Client: My target is suppressor of cytokine signaling 1 from Protacanthopterygii, with this sequence: MVAHSTVEEQDTTSAPSSSSSSASSSSSSVSQSHRQHPSKQCVASPIPVPDLLDQQPPLPLLDPVPTHFPPFRCQVDFLIITRTASMLERSGFYWGPLGVEEAHSRLKDVATGTFLIRDSRQKDVFFTLSYRADGGPVSVRIIYKGQRFSLAGSEHSFPCLFLLLEHYINSSKKSLTVPYRKQRPTLQELCRKQVVESCSGDVERVARVPVNPVLKHFLLEFPYRI

My starting design is an 84-residue minibinder: MAEKLVYKLPLPDGQTMVVSYESSSFEELQEFFNLYQAVREEYFKLESARPNMSEEEFNRKLDLFKRIAEKMYKRYGMNIEFVN

In silico complex, binder last:
């Protein structure tokens, strides 16, 4: 057997529920005749209301909407993964459903070690790391097993995805360097990174920085040197 | 015990969509996560199509996205806000 399967083919298998894509098609639809109500008024009472075909686009039922995330069997794994996803949304380098081709195109002309996180299209894999290696863009699955994260093929595992990323950023091989961000970081985000660096990434020291509660909450929303 | 999930999705008009739900039910928390993922995926589809549309068309579709998301979350008793 020749081992040349690519990751992309697995990422496309989650389309058993095409109904979620129909919501996006309806976004092009209506030139809305959002009917104004009768602001007029005389109490000319008997007129039926205007036609109310203002059916909003179809609401997906709360059936499991197909996502690339598999159903979770236990609450501990669910909370770890979903809170990781929440923190990735704050990171600025989480590109969501970006495909491998688009990810590699964005990483083609960037500095070595530039990286992003995206959703995996493979069953049982939640996230993919894409980064610029010396020979070009590379994508590596992020394995979640036993409440720990690792890169596929690595023996190093971590209790937190962001500690995994910090490990490779600080590695002597310089496999990772800087994130490929969707937007430039705000001044507050840059200052947060400096505060966290001055605390050597120690969340307990970050929690003790003497600032008001709003600012403390902001520091703790993303307490990593990334 | 009761767990609270919060997601903040920054939008290109300067607002942030903030959704949250608190429950002691594992099934309800999973429904909230699945709804958020579905809504988020629809937003990313819109964002990825942005280069193929005018700013006026994009803004109109963004407003439609917000109204749909608002109805979905409120129908399921889950919190949603758009904050500046």
């Amino acid at each position: 057997m020749v081992a040349h399967s690519t990751v992309e083919e697995q990422d496309t298998t989650s389309a058993p529920s095409s109904s979620s894509s129909s919501a996006s098609s309806s976004s092009s639809s209506v030139s809305q005749s959002h009917r104004q109500h009768p602001s007029k008024q005389c109490v000319a009472s008997p007129i039926p209301v205007p036609d109310l075909l203002d059916q909003q686009p179809p609401l997906p039922l709360l059936d499991p909407v197909p996502t690339h995330f598999p159903p979770f069997r236990c609450q501990v794994d669910f909370l770890i993964i979903t809170r990781t996803a929440s923190m990735l949304e704050r990171s600025g380098f989480y590109w969501g459903p970006l495909g491998v081709e688009e990810a590699h195109s964005r990483l083609k002309d960037v500095a070595t070690g530039t990286f992003l996180i995206r959703d995996s299209r493979q069953k049982d894999v939640f996230f993919t790391l894409s980064y610029r290696a010396d020979g070009g863009p590379v994508s590596v699955r992020i394995i979640y097993k036993g409440q720990r994260f690792s890169l596929a093929g690595s023996e190093h595992s971590f209790p937190c995805l962001f500690l995994l990323l910090e490990h490779y950023i600080n590695s002597s091989k310089k496999s990772l360097t800087v994130p490929y961000r969707k937007q430039r970081p705000t001044l507050q985000e840059l200052c947060r990174k400096q505060v966290v660096e001055s605390c050597s990434g120690d969340v307990e020291r970050v929690a003790r920085v003497p600032v008001n509660p709003v600012l403390k909450h902001f520091l703790l929303e993303f307490p990593y040197r990334i | 015990m009761a767990e609270k999930l919060v997601y903040k999705l920054p939008l290109p008009d300067g607002q942030t969509m903030v959704v949250s739900y608190e429950s002691s039910s594992f099934e309800e928390l999973q429904e909230f996560f699945n709804l958020y993922q579905a809504v988020r995926e629809e937003y990313f589809k819109l964002e990825s199509a942005r280069p193929n549309m005018s700013e006026e068309e994009f803004n109109r579709k963004l407003d439609l996205f917000k109204r749909i998301a608002e109805k979905m979350y409120k129908r399921y008793g889950m919190n949603i806000e758009f904050v500046n």

Where does it sit?

Consultant: Its first strand runs along a target helix bearing Phe78, Thr82, Arg83 and Ser86. Its first helix lays Phe26, Leu29 and Phe33 against target Phe78, while binder Arg40 pairs with target Glu89 and Asp119. Its second helix meets a target loop at Leu59. All structures and binding effects here are computed, not measured in the lab.

Client: What do Leu5Glu and Tyr76Phe do to the binder?

Consultant: Together they are predicted to weaken binding. In the first strand, Leu5 rests against target Phe78; glutamate instead meets target Leu79 and forms a salt bridge with Arg83. The binder moves, losing hydrogen bonds from its Val6 and Tyr7 to target Ser86 and Thr82. Phe76, in the second helix, only grazes target Gln56. The new salt bridge may not repay the disturbed strand, though neither change is isolated.

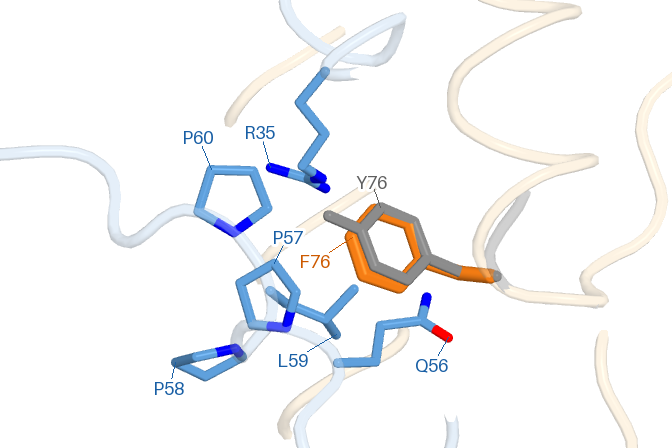
Tyr76Phe, with the old side chain gray, the new one orange, and target residues including Gln56 and Leu59 blue. These views use one predicted model apiece and draw its polar contacts as dashes; the text goes by what most predictions agree on, which may be fewer bonds.

Client: What about Met72Trp?

Consultant: Predicted binding is about the same. This second-helix position trades target Leu59 for Leu52, and binder Tyr7 loses its hydrogen bond to the target backbone. One hydrophobic contact seems to substitute for another, and the start remains the running best.

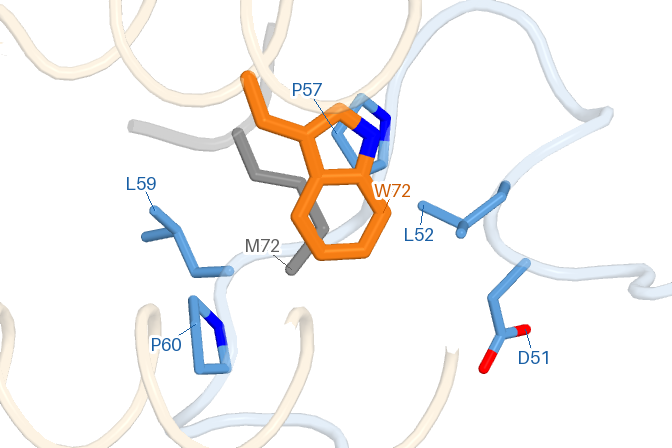
Met72Trp with target Leu52, Pro57 and Leu59.

Client: How does a mutant with Asn34Trp and Ala38Ile fare?

Consultant: It is disfavored by the calculation. Neither first-helix position originally has a consistent partner. Tryptophan now lies against target Pro71 and isoleucine brushes target Leu59, with some repositioning of the binder. These added contacts don't explain the decline.

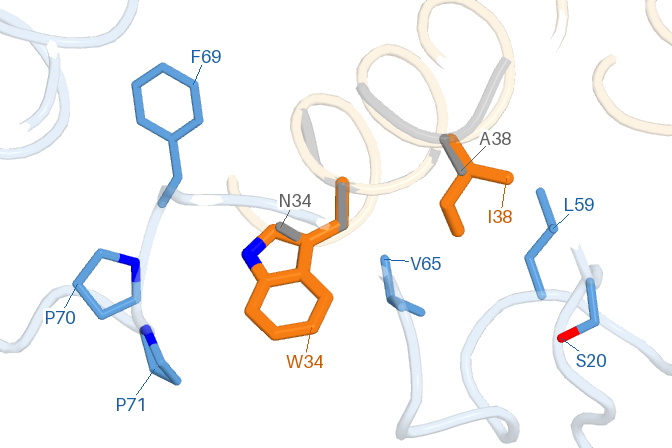
Asn34Trp and Ala38Ile with target Leu59, Phe69 and Pro71.

Client: And Glu42Asn, further along that helix?

Consultant: The predicted effect is neutral. Glutamate has no lasting hold on the target, and asparagine only skims target Pro60, so this charge appears to matter little.

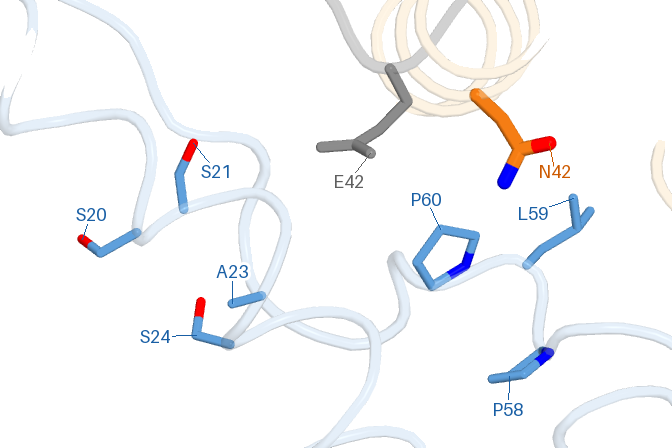
Glu42Asn with target Pro58, Leu59 and Pro60.

Client: What happens with Ile68Arg?

Consultant: The calculation shows no real preference. Isoleucine, in the second helix, makes glancing contact with target Pro57, and arginine finds no regular partner. There seems to be little to lose here.

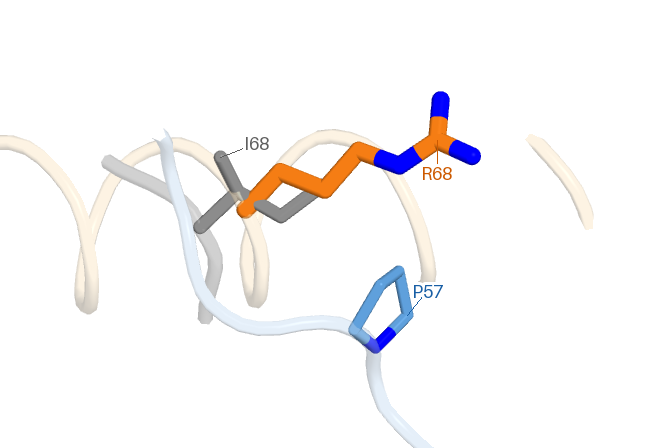
Ile68Arg with target Pro57.

Client: How about Tyr76Lys?

Consultant: It leaves predicted binding essentially unchanged. Neither side chain engages the target consistently, although binder Met72 picks up target Leu61 as the binder resettles. The change is not kept.

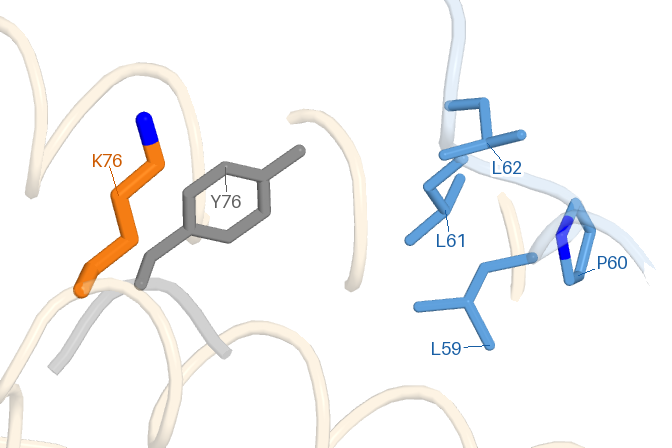
Tyr76Lys with target Leu59, Pro60, Leu61 and Leu62.

Client: What comes of pairing Phe33Tyr with Glu42Tyr?

Consultant: The predicted effect is negative. Tyr33 touches the same target residues as phenylalanine, namely Phe69, Phe78 and Thr82, while binder position 42 stays unengaged. Binder Tyr7 loses its hydrogen bond to the backbone of target Thr82. A hydroxyl may be costly to bury in this largely nonpolar patch, but the pair doesn't establish which change is responsible.

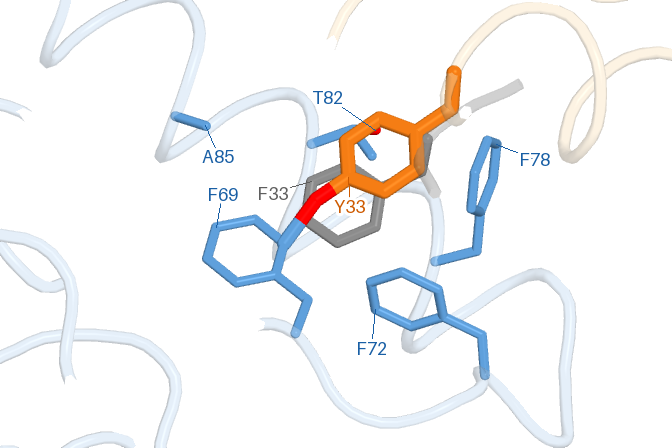
Phe33Tyr with target Phe69, Phe78 and Thr82.

Client: What does Glu3Gln do?

Consultant: It is predicted to weaken binding. Glu3, early in the first strand, leans on target Leu79 and forms a salt bridge with target Arg83. Glutamine loses that bridge and only brushes target Gln75 and Leu79, although binder Asn34 gains contact with target Val65. Because glutamine is nearly the same size as glutamate, the negative charge is probably what counts.

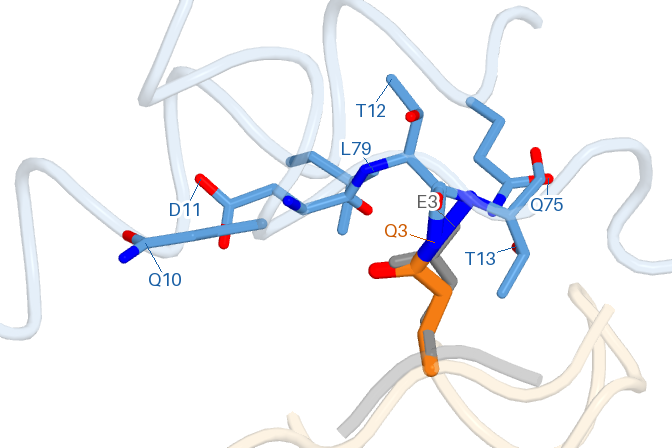
Glu3Gln with target Gln75 and Leu79.

Client: And Leu29Phe together with Arg75Lys?

Consultant: The calculation disfavors this mutant, so the start is still the running best. Phe29 keeps leucine's contact with target Phe78, but Lys75 gives up arginine's contact with target Leu59. The first strand also suffers: Glu3 leaves target Leu79 and Arg83, and Val6 loses its backbone hydrogen bond to target Ser86. The bulkier ring may push the binder out of place, though either change could contribute.

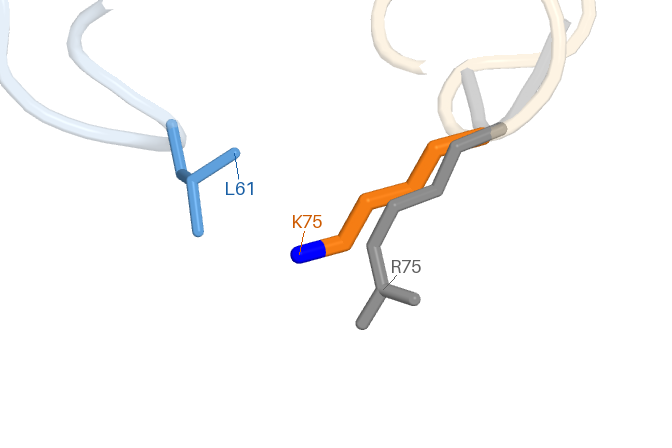
Arg75Lys with target Leu61.

Client: What about Phe33Trp?

Consultant: It is predicted to strengthen binding and becomes the running best. Tryptophan keeps target Phe69, Phe78 and Thr82 and also reaches Phe72 and Ala85, suggesting that its larger ring system fills this hydrophobic patch more completely. As the binder adjusts, its Glu41 gains a hydrogen bond to target His68, and its Tyr7 rests against target Thr82 instead of hydrogen bonding to it.

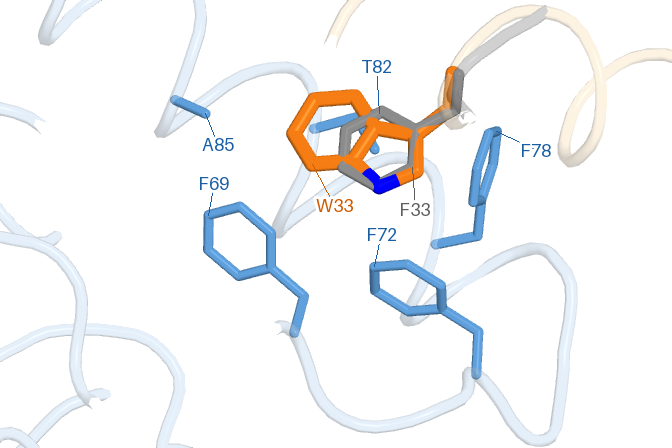
Phe33Trp with target Phe69, Phe72, Phe78, Thr82 and Ala85.

Client: From there, how do Trp33Tyr and Ser48Lys fare?

Consultant: The predicted effect is strongly negative, so Trp33 stays. Tyrosine retains target Phe78 and Thr82 but loses Phe69, Phe72 and Ala85, while Lys48, in the first helix, merely grazes target Glu102. The bond from binder Glu41 to target His68 goes too, though the strand gains hydrogen bonds to target Thr82 and Arg83. Given the earlier mutants at position 33, losing tryptophan is the likelier cause, but Lys48 cannot be excluded.

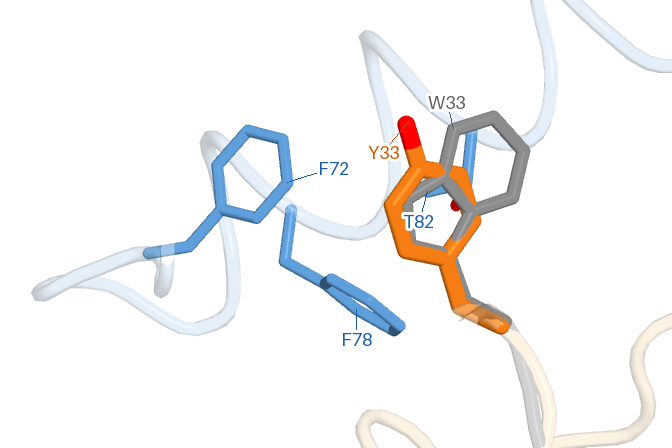
Trp33Tyr with target Phe72, Phe78 and Thr82.

Client: What do Ala2Tyr and Glu28Leu do?

Consultant: They make little difference to predicted binding and are not carried forward. Position 2, in a loop, and position 28, in the first helix, lack persistent target contacts before and after. Binder Tyr7 regains its hydrogen bond to target Thr82 and binder Asn34 meets target Val65, without evident benefit.

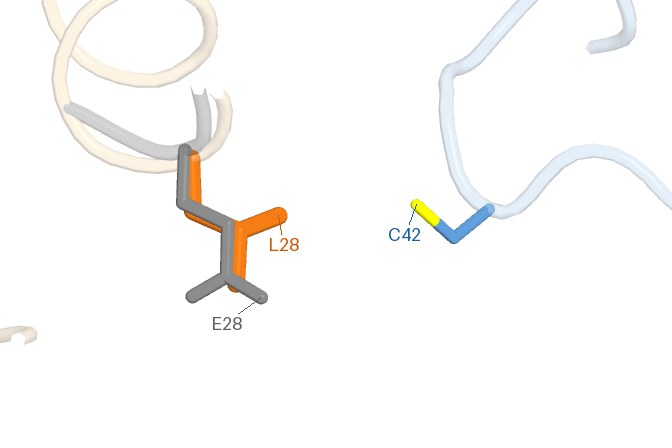
Glu28Leu with target Cys42.

Client: How about Tyr7Phe with Met72Gln?

Consultant: This mutant is favored by the calculation, and both changes join Trp33 in the running best. Phe7 keeps tyrosine's contacts with target Thr82 and Ser86 and adds Ala85. Met72 has no stable partner in the preceding running best, whereas Gln72 lies against target Leu61 and Leu62. Binder Lys4 also gains a backbone hydrogen bond to target Arg83, and binder Leu5 and Ile68 reach target Thr82 and Leu59, respectively. Removing the hydroxyl may seat the strand more snugly, and glutamine may suit the partly exposed loop, but their contributions cannot be separated.

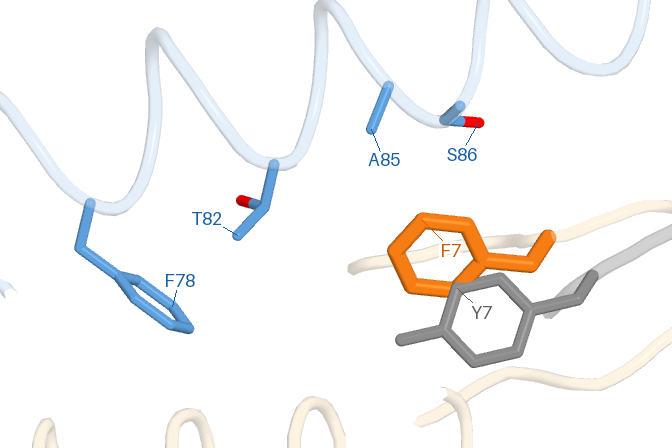
Tyr7Phe with target Phe78, Thr82, Ala85 and Ser86.

Client: What happens with Lys8Glu and Tyr21Phe?

Consultant: Predicted binding stays about level, and neither is kept. Reversing the charge at position 8 exchanges a salt bridge with target Glu221 for one with target Arg90, so either charge apparently finds a partner. Position 21, in the second strand, remains out of contact, while binder Glu41 gains a salt bridge with target Arg121.

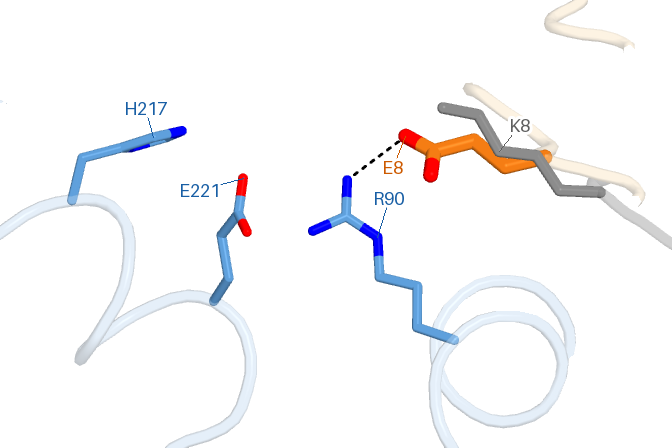
Lys8Glu with target Arg90, His217 and Glu221.

Client: And Gln37Leu?

Consultant: The calculation is indifferent, so glutamine stays. Both side chains reach from the first helix to target Thr67 and Phe69, which suggests that this contact needs some bulk more than it needs an amide.

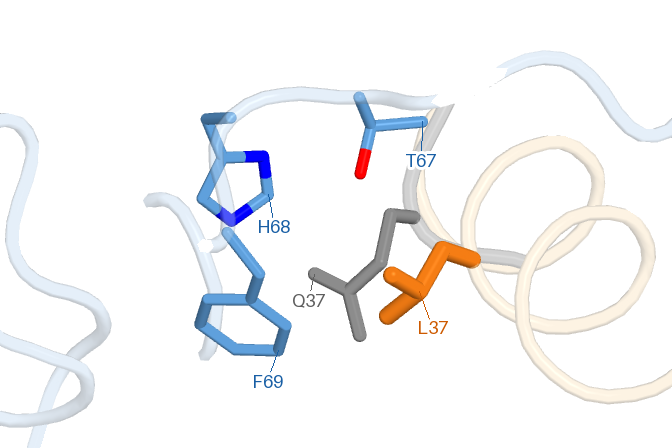
Gln37Leu with target Thr67, His68 and Phe69.

Client: What about Glu3Tyr with Arg40Trp?

Consultant: They are predicted to weaken binding greatly. Glu3 loses its contact with target Leu79 and its salt bridge with Arg83. Arg40 loses its salt bridges with target Glu89 and Asp119, along with its hydrogen bond and packing with Tyr94. Neither aromatic replacement holds on to the target, and the binder docks differently. The charged pairs probably help set its orientation, although Arg40 is never changed alone.

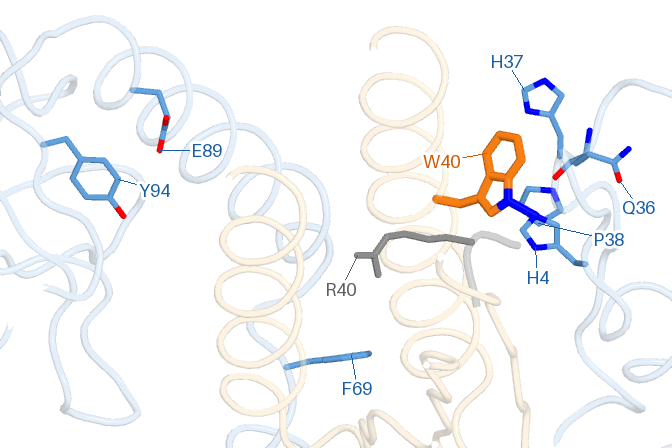
Arg40Trp with target Phe69, Glu89 and Tyr94.

Client: Which design comes out best overall?

Consultant: The one carrying Tyr7Phe, Phe33Trp and Met72Gln. It is predicted to bind far better than the start, with a confidently modelled interface. Its sequence is: MAEKLVFKLPLPDGQTMVVSYESSSFEELQEFWNLYQAVREEYFKLESARPNMSEEEFNRKLDLFKRIAEKQYKRYGMNIEFVN

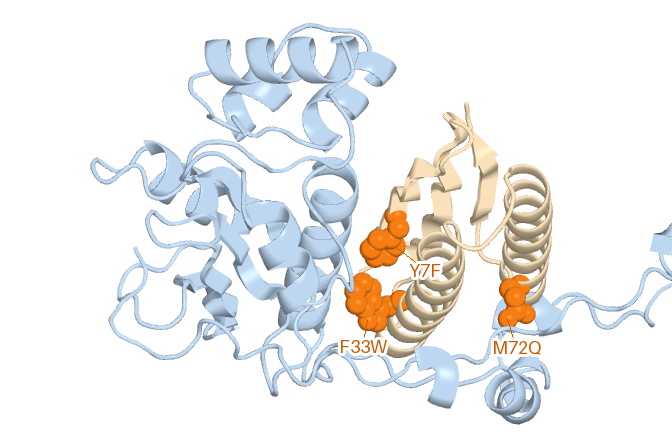
The whole final complex, with the target pale blue, the binder pale orange, and the side chains from Tyr7Phe, Phe33Trp and Met72Gln as orange spheres.

Client: So what does this target want from a binder?

Consultant: The predictions most clearly favor tryptophan at binder position 33, filling the patch of target Phe69, Phe72, Phe78, Thr82 and Ala85. Binder Leu5, Phe26 and Leu29 add hydrophobic cover around target Phe78. They also favor an acid at position 3 facing target Arg83 and, less directly, arginine at 40 facing target Glu89 and Asp119. Binder Phe7 against the target helix and Gln72 against the leucine-rich loop are favored as a pair, with the first strand keeping its backbone hydrogen bonds.

Binder position 8 appears to accept either charge, and 37 takes glutamine or leucine. The predictions argue against neutralizing Glu3 and, from paired changes only, against tyrosine at 33, glutamate at 5, phenylalanine at 29, aromatics at 3 and 40, and extra hydrophobic bulk at 34 and 38.